Researcher: The target is the antidote epsilon protein from Gardnerella vaginalis: MFGLFNSFRKSSSGNTLSSLDNYRLTLGIELFKERGAAVLGRLHRYQKKRNISIDDDSNPSIQASNKLSDLVNTKVYCISSFDELKKFNQQLDNVEKSFLKS

The starting binder is a nanobody: QVKLEESGGGSVQTGGSLRLTCAASGRTSDILIMGWFRQAPGKEREFVSGIRRNGIPSGYADSVKGRFTISRDNAKNTVDLQMNSLKPEDTAIYYCAAEGWDGGSPYGYPYQYWGQGTQVTVSS

Predicted complex (target, then binder):
Amino acid sequence: MFGLFNSFRKSSSGNTLSSLDNYRLTLGIELFKERGAAVLGRLHRYQKKRNISIDDDSNPSIQASNKLSDLVNTKVYCISSFDELKKFNQQLDNVEKSFLKS
Amino acid sequence: QVKLEESGGGSVQTGGSLRLTCAASGRTSDILIMGWFRQAPGKEREFVSGIRRNGIPSGYADSVKGRFTISRDNAKNTVDLQMNSLKPEDTAIYYCAAEGWDGGSPYGYPYQYWGQGTQVTVSS
């Protein structure tokens, strides 16, 4: 059972979501956080197996993990719409396709 | 392991400033993002700001944008939160948090390491 919170989030335009939609968005955000952390961990293991330096900012997998880390660790707390959540989940899909299925 | 210690908390009047510092020790070479969270009495812990390993801020909560600035000193293994134009609603316990690249615990929640917290009180 999740420790869901009764907070209201505004859309990007400032409109207030209904109580039910706000609950659904909160649940979706929690699922994104869990999946996002798992994908990020898999990407970190990918990098370590290949001896990619954590400081190699030109390496595509490091660039991807930096962007993903921003999403999962920071921008996730600012999601205010289902459209934003969908875009965030698509970025997880892209990382999996590019690095973790190859 | 990584250990985080916050300092710089205290009491100020509305409009005042405080600077929080988070000092990291232990296996600090694998720290990726560090960040600040806060928790006011009776409220849930909320994100304040985060900063990448390369010193580029990853973001700020809308409620603090333009007033708070996060910065990182890799030589000292510290992250600072400069808090200006403080308001009573900024009153909270402020926690430092960090994500490690060590591959040890990436699941569930992004931040694995947390400090004990430092109290910030802003009076009217």
């Amino acid at each position: 059972m999740f420790g869901l919170f009764n907070s209201f989030r505004k859309s990007s335009s400032g409109n207030t979501l209904s109580s039910l939609d706000n609950y659904r968005l909160t649940l979706g955000i929690e699922l994104f956080k869990e999946r996002g952390a798992a994908v990020l961990g898999r990407l970190h293991r990918y990098q370590k197996k290949r001896n990619i330096s954590i400081d190699d900012d030109s390496n595509p997998s490091i660039q991807a993990s930096n962007k993903l880390s921003d999403l999962v660790n920071t921008k996730v707390y600012c999601i205010s719409s289902f459209d934003e959540l969908k875009k965030f989940n698509q970025q997880l899909d892209n990382v999996e396709k590019s690095f973790l299925k190859s | 392991q990584v250990k985080l210690e916050e300092s710089g908390g205290g009491s100020v009047q509305t409009g005042g400033s405080l600077r929080l510092t988070c000092a990291a020790s232990g296996r600090t070479s694998d720290i990726l993002i560090m960040g600040w969270f806060r928790q006011a009495p009776g409220k849930e812990r909320e994100f304040v700001s985060g900063i990448r390993r390369n010193g580029i801020p990853s973001g700020y909560a809308d409620s603090v944008k333009g007033r708070f600035t996060i910065s990182r000193d890799n030589a000292k293994n510290t992250v600072d939160l400069q808090m200006n134009s403080l308001k009573p609603e900024d009153t909270a316990i402020y926690y430092c948090a960090a994500e490690g690249w060590d591959g040890g615990s990436p699941y569930g929640y992004p931040y694995q390491y947390w400090g004990q917290g430092t109290q910030v009180t802003v009076s009217s």

How does it sit, numbering each chain sequentially?

Modeller: The structures and binding effects here are all predictions, so experiments might show otherwise. The binder's framework residues Phe37 and Phe47 rest against target Tyr77. In CDR2, Arg52 and Arg53 form salt bridges with target Asp70 and Asp55. In CDR3, Trp101 lies against target His44, Lys48 and Ile54, while Glu99 and Tyr111 hydrogen-bond to target Asn73.

Researcher: Binder Leu32 touches target His44 and Ile54, Pro106 grazes Ala38, and Tyr111 bonds to Asn73's backbone. Does Leu32Ser/Pro106Asn/Tyr111Ile strengthen, weaken or preserve binding?

Modeller: Weakens it greatly, by this estimate. No reliable pose emerges. Losing the leucine's packing or the tyrosine's hydrogen bond could contribute, but the mutations cannot be separated.

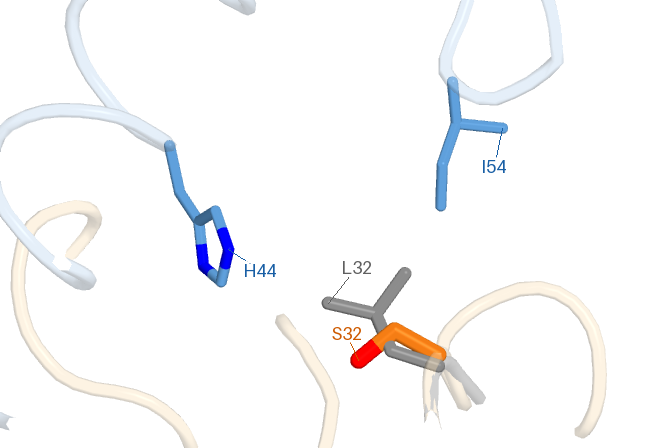
Leu32Ser overlaid on the parent pose, with the old side chain gray, the new one orange, and target His44 and Ile54 blue. In every panel, a dashed line is a polar contact in that particular model; the text goes by what most predictions agree on, which may be fewer bonds.

Researcher: Binder Asn54 and Asp102 only brush target Asp57 and Lys48, while Tyr111 holds Asn73. Does Asn54Ile/Asp102Glu/Tyr111Leu make the binder stick better?

Modeller: No, predicted binding is much worse, and the placement is uncertain. Leucine, like isoleucine, cannot reproduce Tyr111's side-chain hydrogen bond, a possible shared cause.

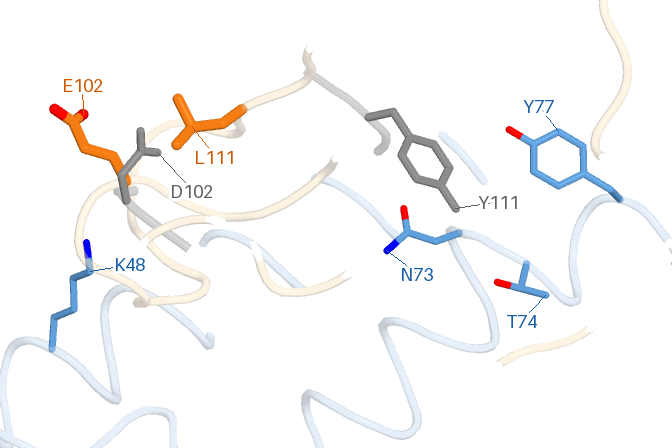
Tyr111Leu and Asp102Glu overlaid on the parent pose, with target Lys48, Asn73, Thr74 and Tyr77.

Researcher: Binder Gly50 hardly reaches target Thr74, and Glu99 hydrogen-bonds to Ser69 and Asn73. How would you describe the impact of Gly50Thr/Glu99Leu?

Modeller: Positive, the prediction suggests, so this becomes the parent sequence. Thr50 hydrogen-bonds to target Thr74, and Leu99 rests on Asn73. Binder Ser58 switches its hydrogen bond from target Thr74 to Asp70, and Arg52 gains contact with Asn66, although Pro110 loses its packing. The new bond at position 50 may help, as may removing a charge that is costly to bury.

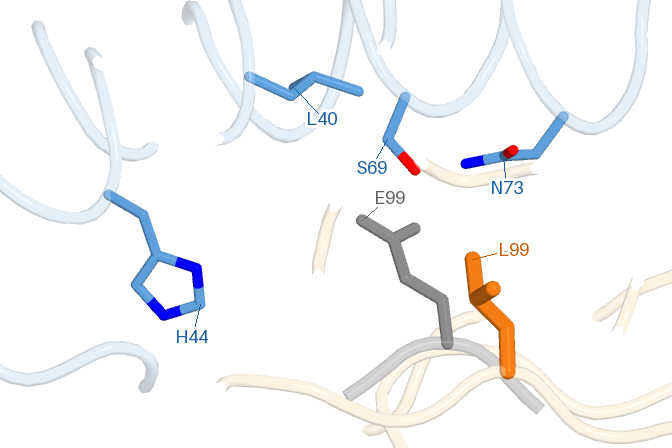
Glu99Leu with target Leu40, His44, Ser69 and Asn73.

Researcher: Binder Asn54 now hydrogen-bonds to target Asp57, Tyr107 contacts Ala37, and Tyr109 contacts Lys33 and Glu34. Is the Asn54His/Tyr107Val/Tyr109Trp mutant a stronger binder?

Modeller: No, it is predicted to be far weaker. His54 keeps the bond, but neither Val107 nor Trp109 holds a lasting contact, which points toward the lost tyrosines.

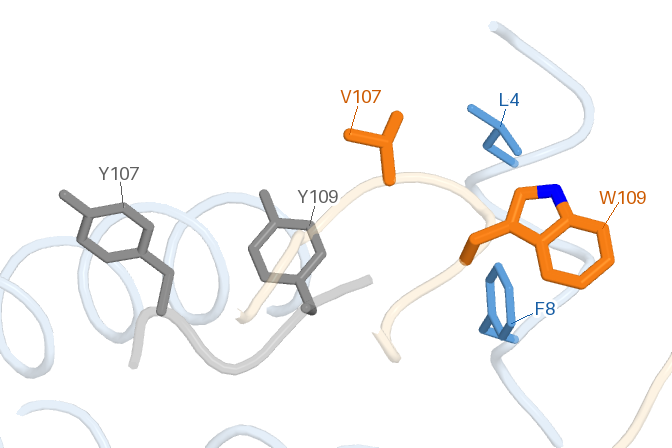
Tyr109Trp and Tyr107Val, with the parent overlaid on the new pose and target Leu4 and Phe8 shown.

Researcher: Binder Thr50, Asn54 and Trp101 hydrogen-bond to target Thr74, Asp57 and His44 respectively, and the tryptophan also covers His44 and Ile54. Classify binding after Thr50Ala/Asn54His/Trp101Ser as increased, decreased or unchanged.

Modeller: Decreased, in the model, and the pose moves. Ala50 touches target Thr74 without a hydrogen bond, and His54 retains Asp57. Ser101 makes no stable contact, and binder Arg53 loses its packing against target Ile54. Serine is probably too small to replace the ring, though the lost threonine bond may also matter.

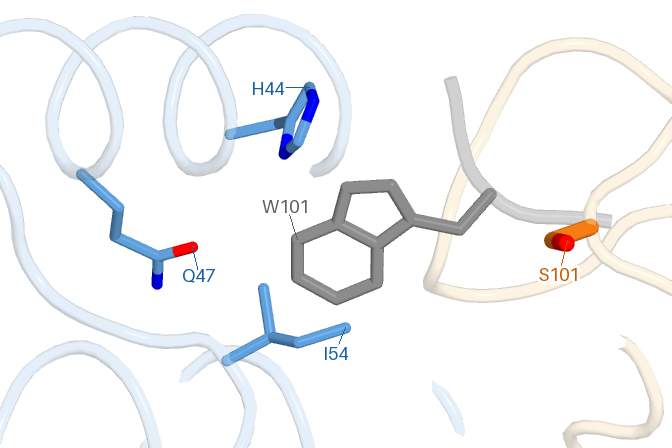
Trp101Ser with target His44, Gln47 and Ile54.

Researcher: Binder Ser58 bonds to target Asp70 and touches Thr74, while Tyr109 lies against Lys33 and Glu34. What is your best estimate for Ser58Thr/Tyr109Asn?

Modeller: It sharply weakens predicted binding, leaving no dependable pose. Threonine's extra methyl might crowd its site, or asparagine might fail to replace the aromatic surface.

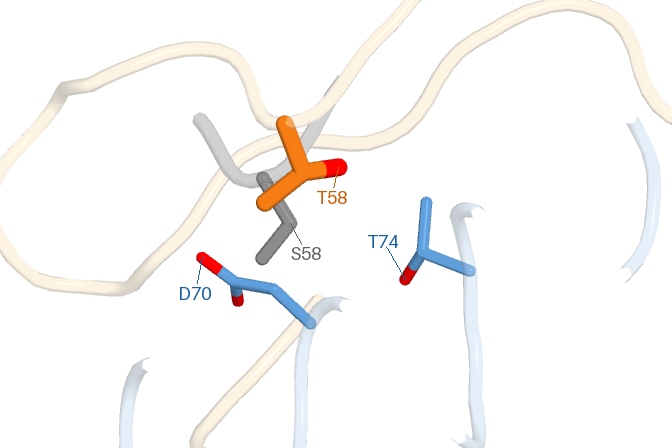
Ser58Thr with target Asp70 and Thr74.

Researcher: Binder Ile33 skims target Ser69 and Asn73, Pro106 skims Ala37, and Ile56 has no regular partner. Does Ile33Val/Ile56Val/Pro106Ser make it stick better?

Modeller: Yes, it improves predicted binding and becomes the parent sequence. Val33 just brushes target Ser69, and the other two make no persistent contact, so the contacts do not explain the gain.

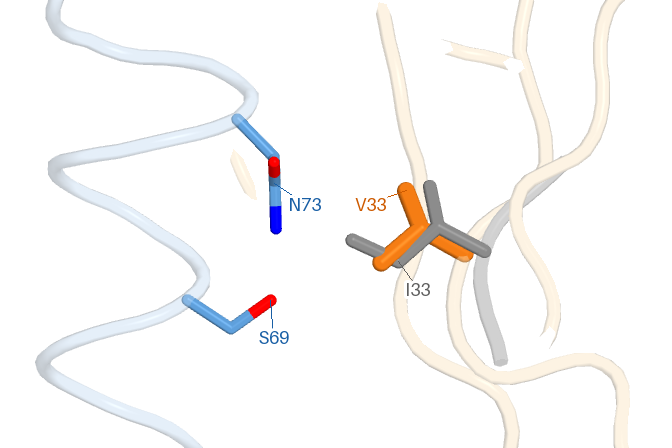
Ile33Val with target Ser69 and Asn73.

Researcher: Here binder Leu32 lightly touches target His44 and Ile54, and Tyr107 rests on Ala38. What is the impact of Leu32Glu/Tyr107Lys?

Modeller: Strongly negative, most likely, and the model cannot place this mutant reliably. Both mutations put charges beside nonpolar target residues, which may offer little compensation for shedding water.

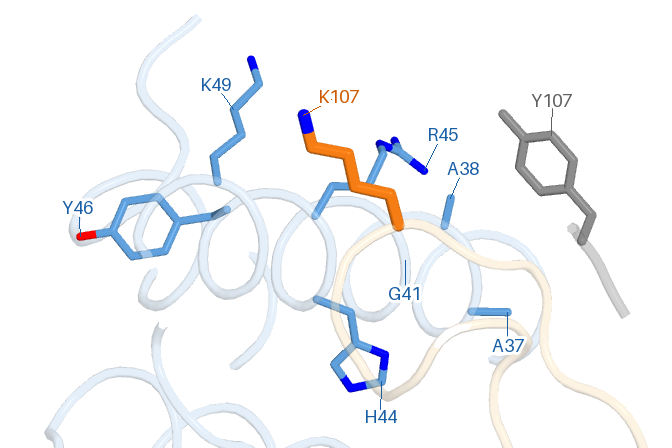
Tyr107Lys overlaid on the parent pose, with target residues including Ala37, Ala38, Gly41 and Arg45.

Researcher: Binder Trp101 bonds to target His44 and lies against it and Lys48. Gly103 grazes target Arg45, and Ile31 has no settled contact. How would you classify binding after Ile31Leu/Trp101Tyr/Gly103Leu?

Modeller: About unchanged, by prediction, so the parent sequence stays. Tyr101 contacts target His44, Lys48 and Ile54 and hydrogen-bonds to Gln47 and the His44 backbone. Neither new leucine engages the target consistently. Tyrosine seems an adequate substitute for the larger ring.

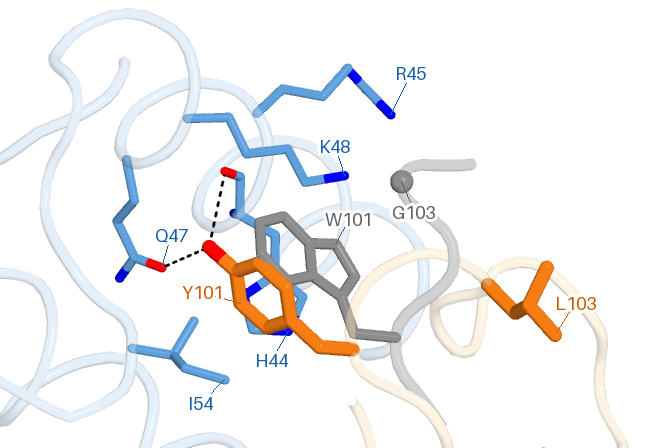
Trp101Tyr and Gly103Leu with target His44, Arg45, Gln47, Lys48 and Ile54.

Researcher: Binder Leu99 rests on target Asn73, Trp101 holds His44 and Lys48, and Gly108 has no stable partner. Is Leu99Ala/Trp101Tyr/Gly108Arg a stronger binder?

Modeller: Yes, stronger as modelled, and it becomes the parent sequence. Ala99 scarcely reaches target Asn73, Tyr101 lies against His44 and Ile54, and Arg108 has no lasting contact. The pose shifts, bringing binder Val33 against target Asn73 and Asn54 against Asp57, while binder Ser105 gains a backbone hydrogen bond with target Arg45. This reseating may explain the gain, but no single mutation can be credited.

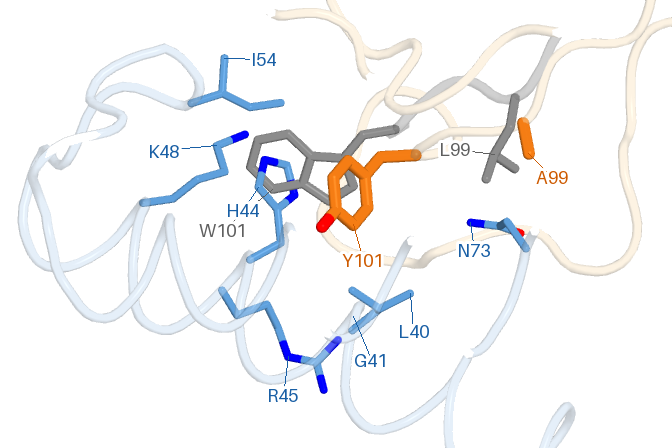
Trp101Tyr and Leu99Ala with target residues including His44, Arg45, Ile54 and Asn73.

Researcher: Binder Ala99 and Ser106 only brush target Asn73 and Arg45. Does restoring the starting residues with Ala99Glu/Ser106Pro strengthen, weaken or preserve binding?

Modeller: Weakens it greatly, by this estimate. Glu99 regains its bonds to target Ser69 and Asn73, while Pro106 has no firm contact. The binder moves, its Asn54 losing target Asp57 and its Arg52 losing Asn66. Burying a charge or stiffening the loop may cost more than the restored bonds provide.

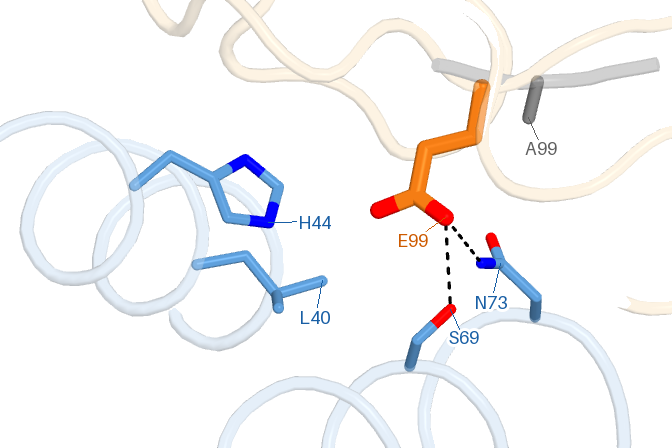
Ala99Glu with target Leu40, His44, Ser69 and Asn73.

Researcher: Binder Asn54 bonds to target Asp57, and Tyr109 now bonds to Lys33 and lies against it and Ala37. Does Asn54Arg/Tyr109Trp improve the grip?

Modeller: No, it makes predicted binding worse. Arg54 forms salt bridges with target Asp55 and Asp57, but Trp109 finds no stable contact. As the pose shifts, binder Ser105 loses target Arg45 and Tyr107 loses Leu40. The CDR3 losses seem to outweigh the new charge pairing.

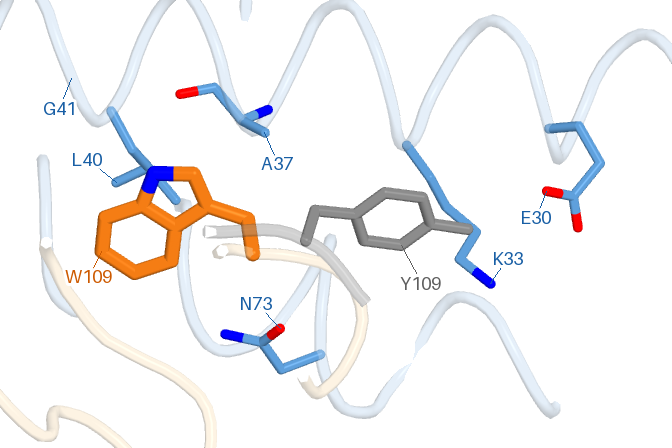
Tyr109Trp with target residues including Glu30, Lys33, Ala37 and Leu40.

Researcher: Binder Gly59 grazes target Thr74, and Tyr111 still lies against Asn73 and bonds to its backbone. How would you describe the impact of Gly59Ile/Tyr111Asn?

Modeller: Very negative, the prediction suggests, with no trustworthy pose. Every mutant replacing Tyr111 has fared this way, although always alongside other mutations. Here isoleucine's bulk could also interfere.

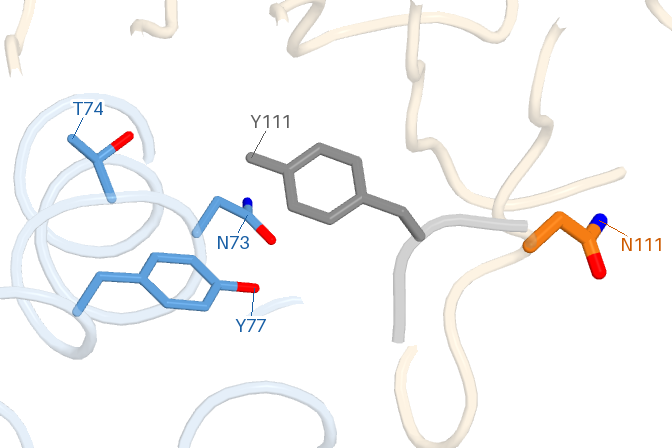
Tyr111Asn overlaid on the parent pose, with target Asn73, Thr74 and Tyr77.

Researcher: Binder Asn54 both touches and bonds to target Asp57, and Ser106 skims Arg45. Is binding increased, decreased or unchanged by Asn54Lys/Ser106Asp?

Modeller: Greatly decreased, as computed. Lys54 makes a salt bridge with target Asp57, but Asp106 gains no lasting partner. Binder Arg52 loses target Asn66, and Ser58 and Ser105 lose their bonds to Asp70 and Arg45. Matching charges apparently does not make up for disturbing that network.

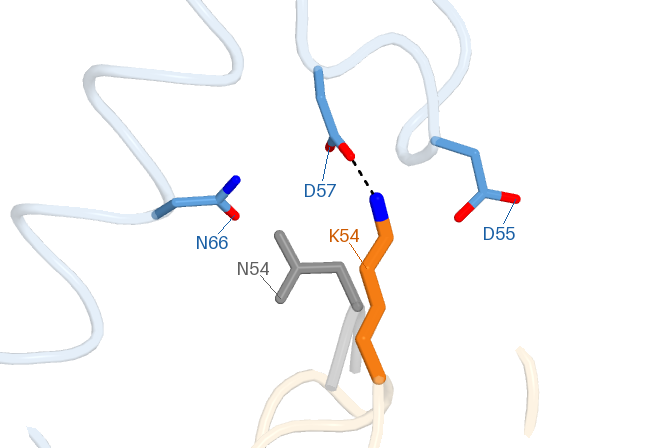
Asn54Lys with target Asp55, Asp57 and Asn66.

Researcher: Binder Ser58 bonds to target Asp70 and touches Thr74, while Tyr107 covers Ala37 and Leu40 and bonds to Asn73. Is Ser58Asn/Tyr107Met a stronger binder?

Modeller: No, it is expected to be much weaker. Asn58 makes only glancing contacts and Met107 no stable ones. The pose moves, and binder Arg52 loses its salt bridge to target Asp70. Methionine lacks tyrosine's ring and hydroxyl, and asparagine may fit poorly in serine's place.

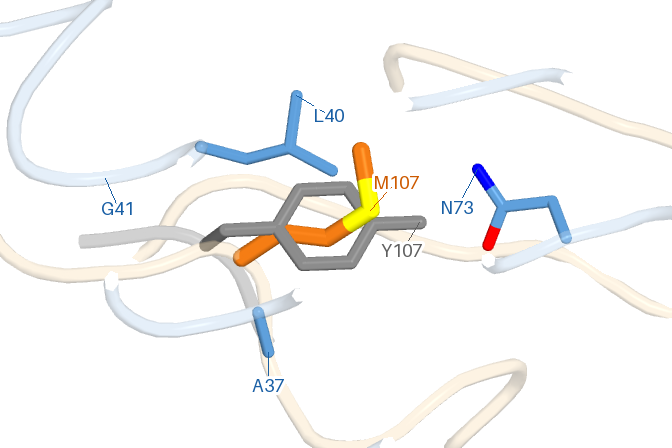
Tyr107Met with target Ala37, Leu40, Gly41 and Asn73.

Researcher: Binder Leu32 and Arg53 both lean on target Ile54, and the arginine pairs with Asp55. What is your estimate for Leu32Phe/Arg53Thr?

Modeller: It weakens predicted binding severely, and no convincing pose is found. Threonine cannot keep the salt bridge, and phenylalanine may be too bulky.

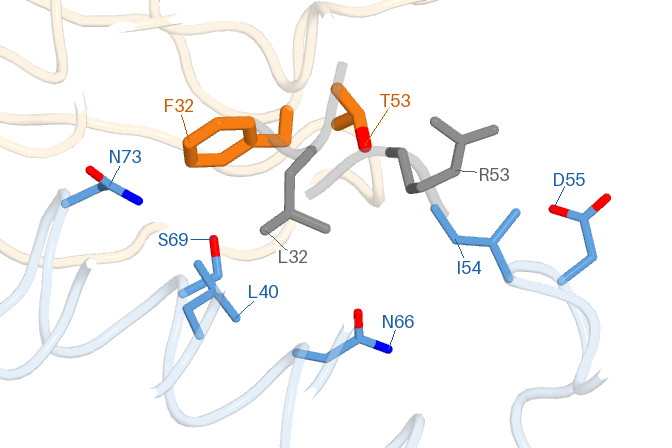
Leu32Phe/Arg53Thr with target residues including Ile54, Asp55 and Asn66.

Researcher: Which design is best overall?

Modeller: The one carrying Ile33Val/Gly50Thr/Ile56Val/Glu99Ala/Trp101Tyr/Pro106Ser/Gly108Arg. It is predicted to bind far better than the start, with a confidently modelled interface: QVKLEESGGGSVQTGGSLRLTCAASGRTSDILVMGWFRQAPGKEREFVSTIRRNGVPSGYADSVKGRFTISRDNAKNTVDLQMNSLKPEDTAIYYCAAAGYDGGSSYRYPYQYWGQGTQVTVSS

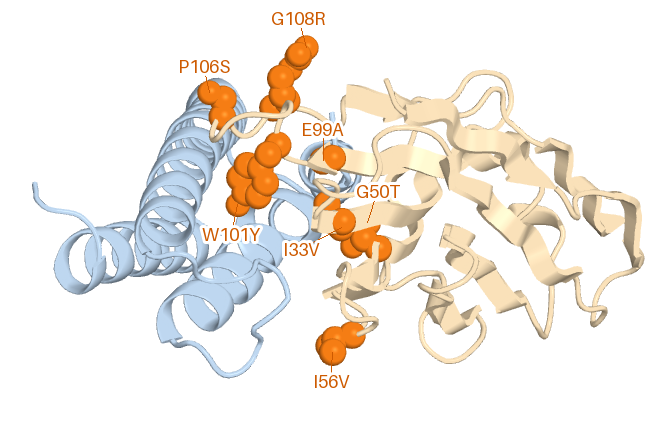
The final complex, with the target pale blue, the binder pale orange and the mutated side chains as orange spheres.

Researcher: What does this target want from a binder?

Modeller: The predictions favor aromatic rings along its helices: binder Phe37 and Phe47 on target Tyr77, Tyr101 on His44, Tyr107 on Ala37 and Leu40, Tyr109 on Lys33 and Ala37, and Tyr111 on Asn73. The last three tyrosines also hydrogen-bond, while position 101 seems to accept tryptophan too.

In CDR2, they favor Arg52 and Arg53 opposite target Asp70 and Asp55, with compact polar Thr50, Asn54 and Ser58 bonding to target Thr74, Asp57 and Asp70. Modest nonpolar side chains suit binder position 32, beside target Ile54, and positions 33 and 99, beside target Asn73.

They argue against glutamate at binder position 99, long positive side chains at 54, a small residue at 101, and replacing Ser58 or the tyrosines at 107, 109 and 111. Because the mutations came in groups, each preference remains an inference, but a new salt bridge or hydrogen bond appears to be a poor trade when several surrounding contacts are lost.